The target is a protein of the DUF4286 family from Bacteroidia, or possibly one domain of it. The site is a surface where helices lie beside strands, combining acidic side chains with aromatic and aliphatic ones. The binder is a nanobody of 124 residues, numbered sequentially along its chain rather than by an antibody scheme.

Target sequence: MYLFNASFYIEENDILAWNSWVRGEFLPRVEEASGGLKGEQYEVISSRAGSMRIFSIQWRCVEEELDILDKAVAEQLGNYQAQGADPSTWFCSIMKML

Starting nanobody: QVQLQESGGGLVQTGGSLRLSCKASGRDFKFYGMAWSRQAPGKQREFVASISPFGGYTYYSGSVKGRFTVSRDNAKETVYLQMNDLKPEDSAVYYCAARHISGGGRGEEFYDYWGRGTQVTVSS

The predicted pose of the binder on its target:
Amino acid sequence: MYLFNASFYIEENDILAWNSWVRGEFLPRVEEASGGLKGEQYEVISSRAGSMRIFSIQWRCVEEELDILDKAVAEQLGNYQAQGADPSTWFCSIMKML
Amino acid sequence: QVQLQESGGGLVQTGGSLRLSCKASGRDFKFYGMAWSRQAPGKQREFVASISPFGGYTYYSGSVKGRFTVSRDNAKETVYLQMNDLKPEDSAVYYCAARHISGGGRGEEFYDYWGRGTQVTVSS
Repeated sequence: MYLFNASFYIEENDILAWNSWVRGEFLPRVEEASGGLKGEQYEVISSRAGSMRIFSIQWRCVEEELDILDKAVAEQLGNYQAQGADPSTWFCSIMKML
Repeated sequence: QVQLQESGGGLVQTGGSLRLSCKASGRDFKFYGMAWSRQAPGKQREFVASISPFGGYTYYSGSVKGRFTVSRDNAKETVYLQMNDLKPEDSAVYYCAARHISGGGRGEEFYDYWGRGTQVTVSS
């Protein structure tokens, strides 16, 4: 069992627009492309990065689903970057359940 | 631990092509993002290209975009850099690197493992 994670560093003034994009486009499009995998959204409340708040979106999956998640998430992050987002404000990681 | 071995470097004329390979070995390496960087004599090491664990995301520096292509074959545990239309300013030692995160950032603080490099020399 694996966890695919996308982390975001979002300026306070951008949070409403970011959340609207996440809920209206990012999560639904990843779900469609992945065959129904649903992301769970979290905020990291024990730390901040300067004036930015930190969010995590996590998909629980089996190993065989990591390929399609990597591609589906990357497509949406490409769309996010095309809207002007700085690519240094997000990253992905893969975790294995022990 | 991941160990990285670059190959495919050499001497090539301006306008030529080379394909670099980076063979990786180690537990769970295929879940790492991969990158290529290069360093010319007297210059700082610079980012060239990166690729996500399954190839969903690729990113290129402006100086190589359109001429270089990064790819990977996870079954062979290998990352490639296809270099076309080579110029003398592409002459450098090329390094393969692995990082535990993928996407966005290009900072070297995210690279866990580095290869020893392979020399590329482009003659005029």

Every structure and every effect on binding described here is computed, not measured in an experiment.

In the starting design, the nanobody's CDR1 and CDR2 loops meet the target helix bearing E63, L66, D67 and D70, while CDR3 lies against the target strand at F91 and C92. Each trial is compared with the baseline, the best design up to that point. Substitutions always refer to the nanobody.

The first trial is F54Y in CDR2. F54 rests against the target's L66, D67 and D70 and makes a backbone hydrogen bond to D70. In the F54Y variant, the interaction is predicted to be strengthened, and it becomes the baseline. Y54 keeps the same contacts, so they do not explain the gain, though a ring with a polar hydroxyl may suit this partly acidic surface.

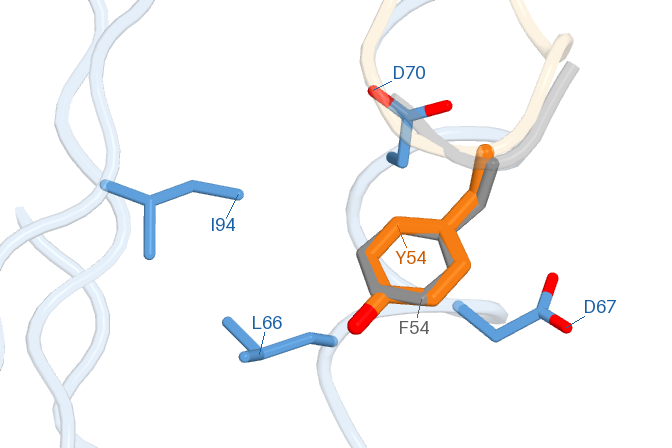
F54Y near target L66, D67, D70 and I94, with the old side chain in gray, the new one in orange and target residues in blue. The close-ups each come from a single predicted structure, whose polar contacts are dashed; the text counts only contacts that most of the models share.

G105M adds a side chain in CDR3, where glycine only grazes the target's P87 and S88. Against the baseline, it is computed to be better and is kept. M105 packs against target Y9, S88, T89 and F91, and the neighboring G104 gains a backbone-to-backbone hydrogen bond with target P87. The flexible, nonpolar methionine probably covers surface that glycine left open, steadying the loop.

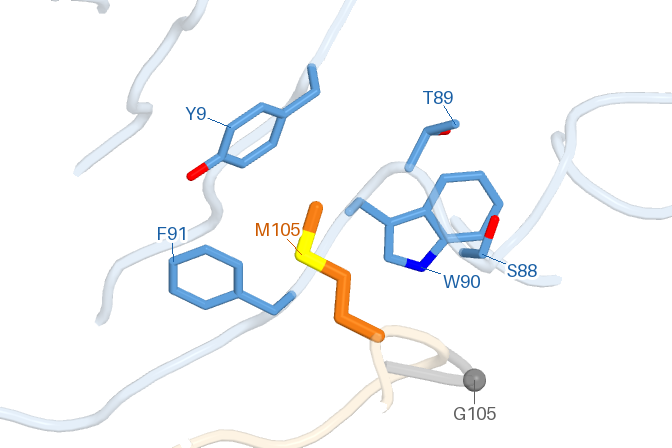
G105M with target Y9, S88, T89, W90 and F91, the old binder laid onto the new pose.

Y54K puts a positive charge in place of the ring that lies on target L66, D67 and D70. The model gives greatly impaired binding, and Y54 stays. No reliable bound arrangement emerges. Lysine might seem a natural partner for two aspartates, but the position appears to need the broad packing face of a ring.

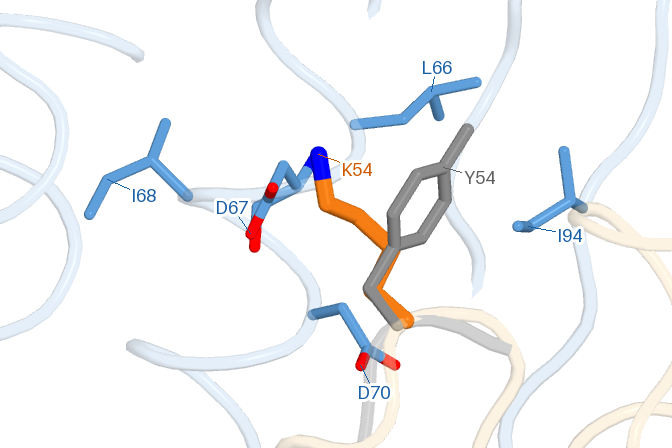
Y54K laid onto the earlier design's pose, with target L66, D67, I68, D70 and I94.

H100E changes a CDR3 histidine that only brushes the target's C92 and S93. The variant's interaction is predicted to be much weaker, and it is dropped. The model cannot place it on the target with confidence, a loss that the histidine's slight contacts do not explain.

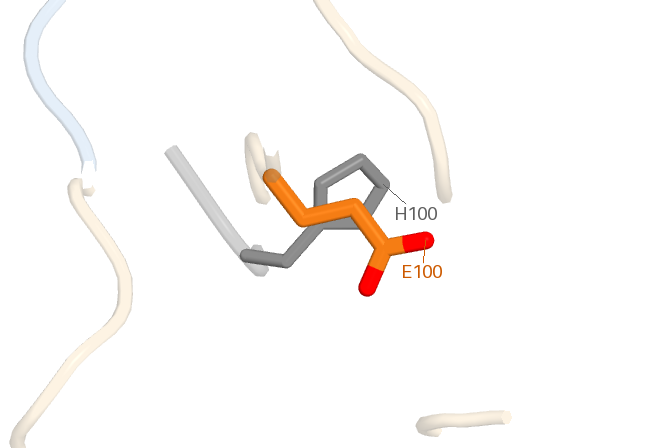
H100E, with no target residue close enough to be drawn.

H100V replaces the same lightly touching histidine with a small nonpolar residue. It is computed to be far worse than the baseline, again with an uncertain placement, so H100 remains. Since both an acidic and a nonpolar replacement fare badly, the histidine may help to hold CDR3 in shape.

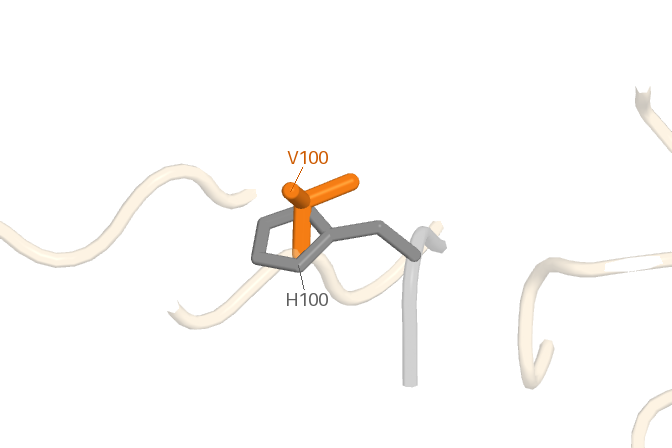
H100V, with no target residue near enough to show.

F31W/Y54I alters two loops. F31 in CDR1 sits against target Y2, E63, L66 and I94, while Y54 covers L66, D67 and D70. Modelled binding is severely impaired, and the pair is discarded. No dependable complex is found. Either the bulkier ring at 31 or the missing ring at 54 could be responsible.

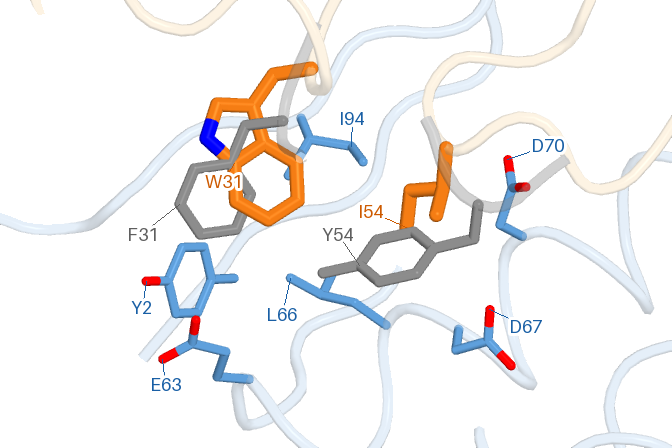
F31W/Y54I with target Y2, E63, L66, D67, D70 and I94.

D28G/R106T removes a charge from CDR1 and another from CDR3, at positions with no consistent contact with the target. In this variant the predicted interaction is strengthened, and both substitutions join the baseline. Neither new residue touches the target steadily, so contacts offer no explanation. An effect on loop shape is possible, but neither substitution can be credited alone.

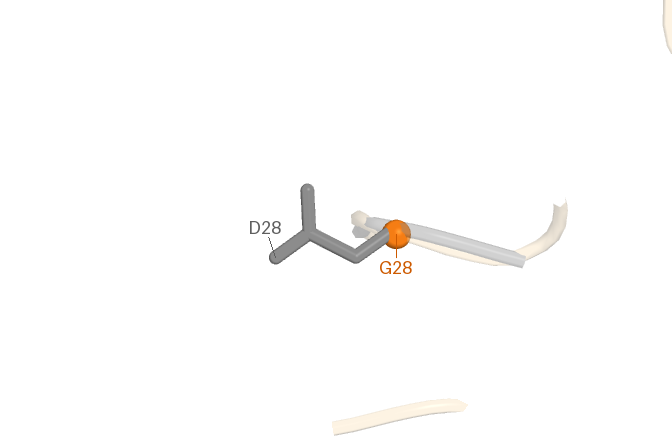
D28G, with no target residue within drawing range.

G104M replaces the CDR3 glycine whose backbone is hydrogen-bonded to that of target P87. It is predicted to be worse than the baseline and is set aside. M104 packs against P87, but the hydrogen bond disappears and the nanobody's M105 loses contact with target S88 and T89. The new side chain seems to shift the loop at its neighbor's expense.

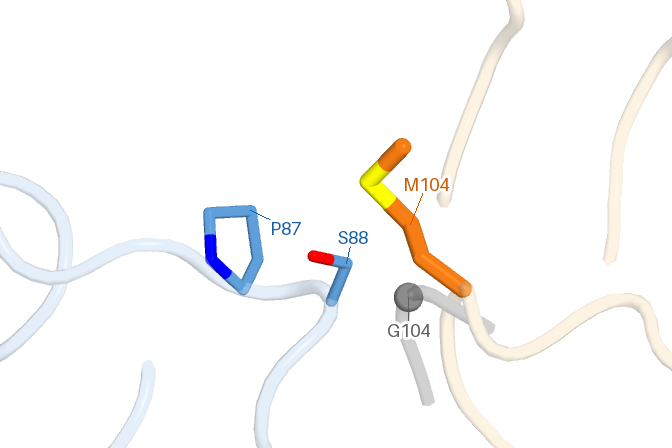
G104M with target P87 and S88.

Y54L/G104P exchanges the ring on target L66, D67 and D70 for leucine, and the glycine bonded to target P87 for proline. The model reports heavily impaired binding, so neither is adopted. The variant has no trustworthy position on the target. Leucine lacks a flat face, and proline restricts the backbone and has no amide hydrogen to donate, so either could contribute.

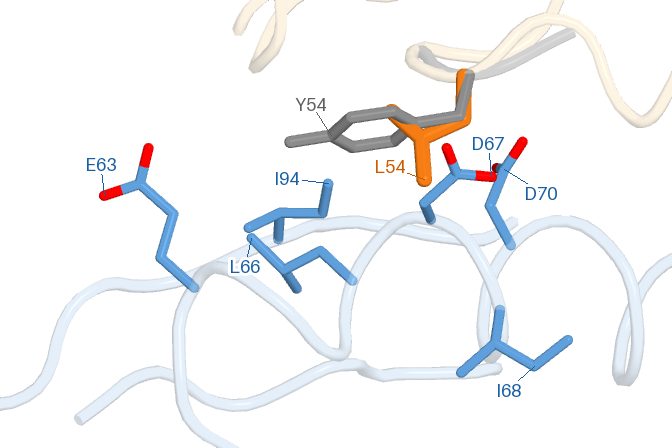
Y54L laid onto the earlier design's pose, with target E63, L66, D67, I68, D70 and I94.

F31R/Y54R puts arginines in place of F31, which touches target Y2, E63 and L66, and Y54, which touches L66, D67 and D70. The interaction is predicted to be greatly weakened, and the baseline stands. No convincing complex forms. The two effects cannot be separated, but charges that complement the acidic helix apparently do not make up for two rings packed around L66.

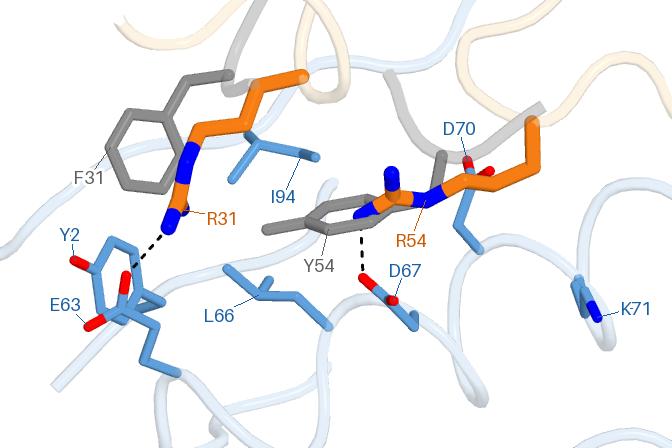
F31R/Y54R with target Y2, E63, L66, D67, D70, K71 and I94.

G56R adds a long, basic side chain to CDR2, where glycine makes a backbone hydrogen bond to target D70. It is computed to be far worse than the baseline and is not kept. The new contacts look attractive: R56 forms salt bridges with target D67 and D70, hydrogen-bonds to the D67 backbone, and packs against D70, K71 and A74. However, the backbone bonds to D70 from nanobody positions 55 and 56 are gone, as is the contact between F31 and target L66. Making room for the side chain probably disturbs a close fit that is worth more than the salt bridges.

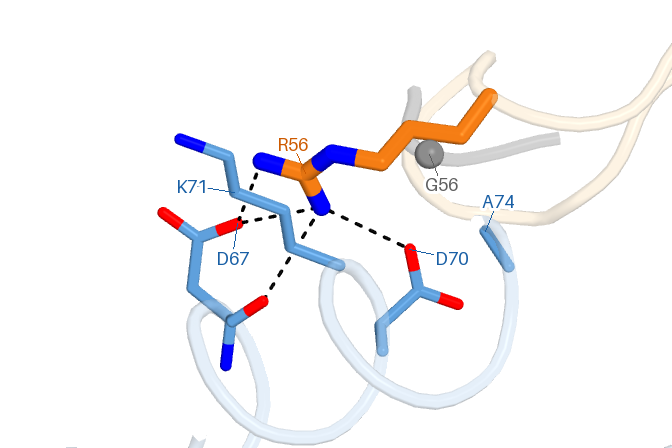
G56R with target D67, D70, K71 and A74.

G56L tries an uncharged side chain in place of the same D70-bonded glycine. Modelled binding is sharply impaired, and G56 is retained. The variant finds no well-defined placement, which suggests that the difficulty at this position goes beyond charge.

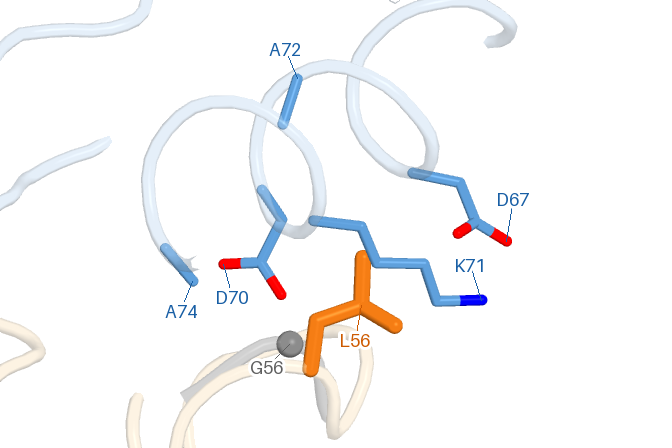
G56L laid onto the earlier design's pose, with target D67, D70, K71, A72 and A74.

I101M changes the CDR3 isoleucine that leans on target F91. The variant's interaction is predicted to be weakened, so I101 stays. M101 still reaches F91, but the nanobody's M105 loses target Y9 and T89. The stiffer, branched isoleucine may be better at supporting the loop so that M105 can settle.

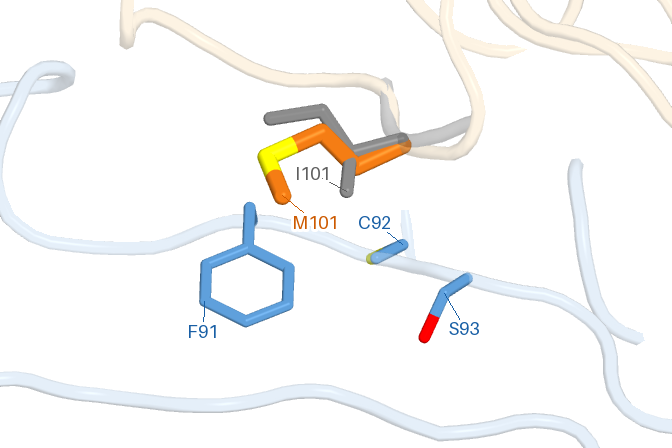
I101M with target F91, C92 and S93.

G104T puts a small polar residue at the glycine bonded to the backbone of target P87. It is computed to be about equivalent to the baseline, which is left unchanged. T104 packs against target W90 and hydrogen-bonds to its backbone, including through its own backbone. Meanwhile the P87 bond is lost, along with the contacts of nanobody Y59 with P87 and of M105 with S88. The gains and losses appear to cancel.

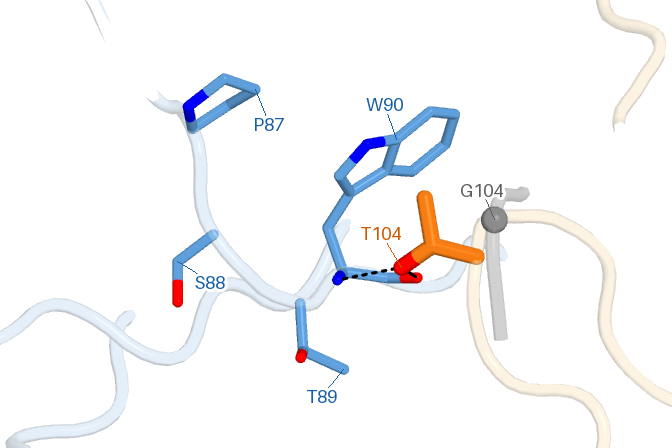
G104T with target P87, S88, T89 and W90.

G56K places lysine at the CDR2 glycine whose backbone bonds to target D70. The model gives much poorer binding, with no secure placement, and the substitution is dropped. Arginine, leucine and lysine all fare badly here, so the loop probably needs glycine's small size or backbone freedom. Small replacements remain untested.

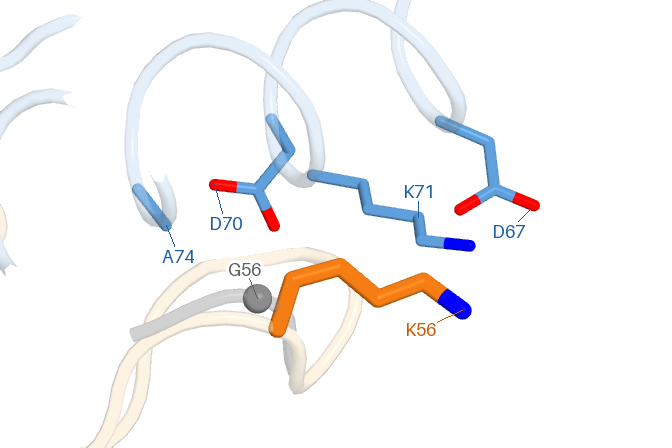
G56K with target D67, D70, K71 and A74.

S52A/G104T removes the CDR2 hydroxyl that hydrogen-bonds to target D70 and again replaces the glycine bonded to target P87. In this variant the predicted interaction is greatly weakened, and it is not carried forward. Its position on the target is uncertain. Because G104T alone is roughly neutral, S52A is the likely cause, pointing to the serine's bond with D70 as an important anchor.

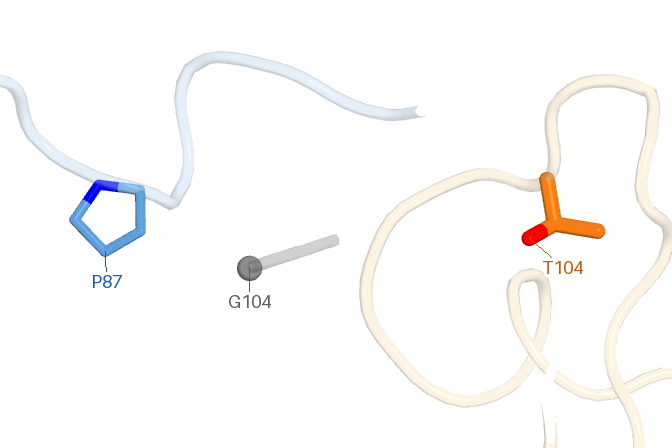
G104T laid onto the earlier design's pose, with target P87.

F31Y/Y54E adds a hydroxyl to the ring on target Y2, E63 and L66, and swaps the ring on L66, D67 and D70 for glutamate. It is computed to be far worse than the baseline and is discarded. No credible complex results. Glutamate would lose packing and could repel the two aspartates, although a contribution from F31Y cannot be excluded.

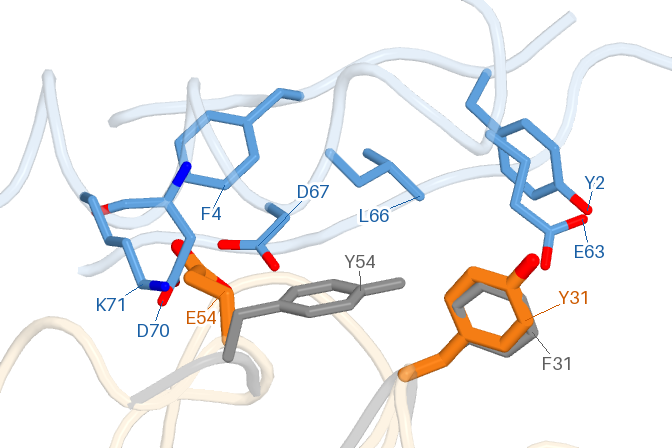
F31Y/Y54E laid onto the earlier design's pose, with target Y2, F4, E63, L66, D67, D70 and K71.

S102W enlarges a CDR3 serine whose backbone is hydrogen-bonded to that of target C92. The model gives improved binding, and the variant becomes the baseline. W102 keeps that bond and packs against target F4, C92, S93 and I94, although the nanobody's G55 loses its backbone bond to D70. The large indole probably covers a mostly nonpolar patch of the strands that serine could not reach.

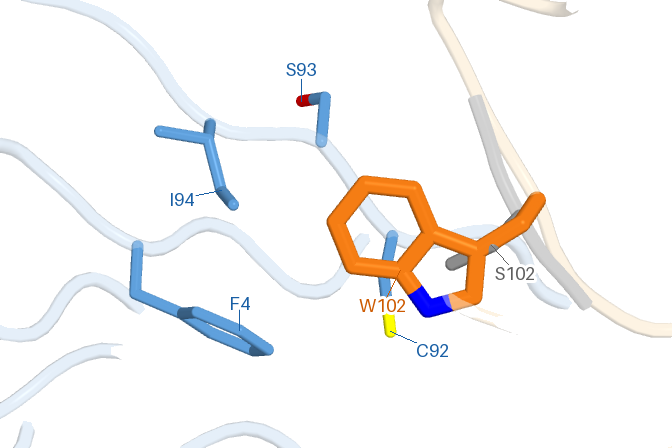
S102W with target F4, C92, S93 and I94.

The best design overall is D28G/F54Y/S102W/G105M/R106T. It is predicted to bind far better than the starting nanobody, and its interface is modelled with confidence.

Final nanobody: QVQLQESGGGLVQTGGSLRLSCKASGRGFKFYGMAWSRQAPGKQREFVASISPYGGYTYYSGSVKGRFTVSRDNAKETVYLQMNDLKPEDSAVYYCAARHIWGGMTGEEFYDYWGRGTQVTVSS

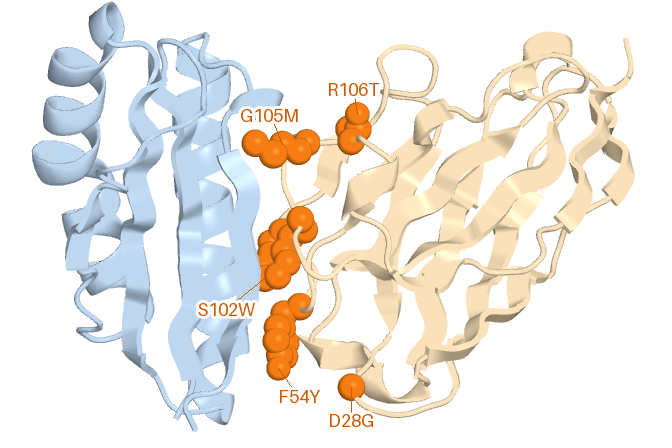
The whole final complex, with the target in pale blue, the binder in pale orange and side chains that differ from the start as orange spheres.

Against the target's acidic helix, the predictions favor ring packing and close hydrogen bonds. Nanobody position 54 suits an aromatic residue on L66, D67 and D70, with tyrosine preferred to phenylalanine. S52 and the backbones of Y54 and G56 supply the hydrogen bonds to D70. F31 on target Y2, E63 and L66 is worth keeping, though it is only ever varied together with position 54. The salt bridge from K30 to target E63 persists but is untested.

Against the target's strands, the predictions favor nonpolar bulk in CDR3: tryptophan at 102 over F4 and I94 with its backbone bond to C92 intact, methionine at 105 beside Y9 and F91, and isoleucine at 101 on F91. Position 104 accepts glycine or threonine, both of which make a backbone hydrogen bond to the target. Despite their slight or absent contacts, H100 and the G28/T106 pair are also favored.

The changes the predictions warn against are losing the ring at 54, removing the hydroxyl at 52, placing large side chains at 56, and unsettling M105 through nearby substitutions. Positive charges aimed at the target's acidic helix bring no predicted gain in any variant tried, even when salt bridges form.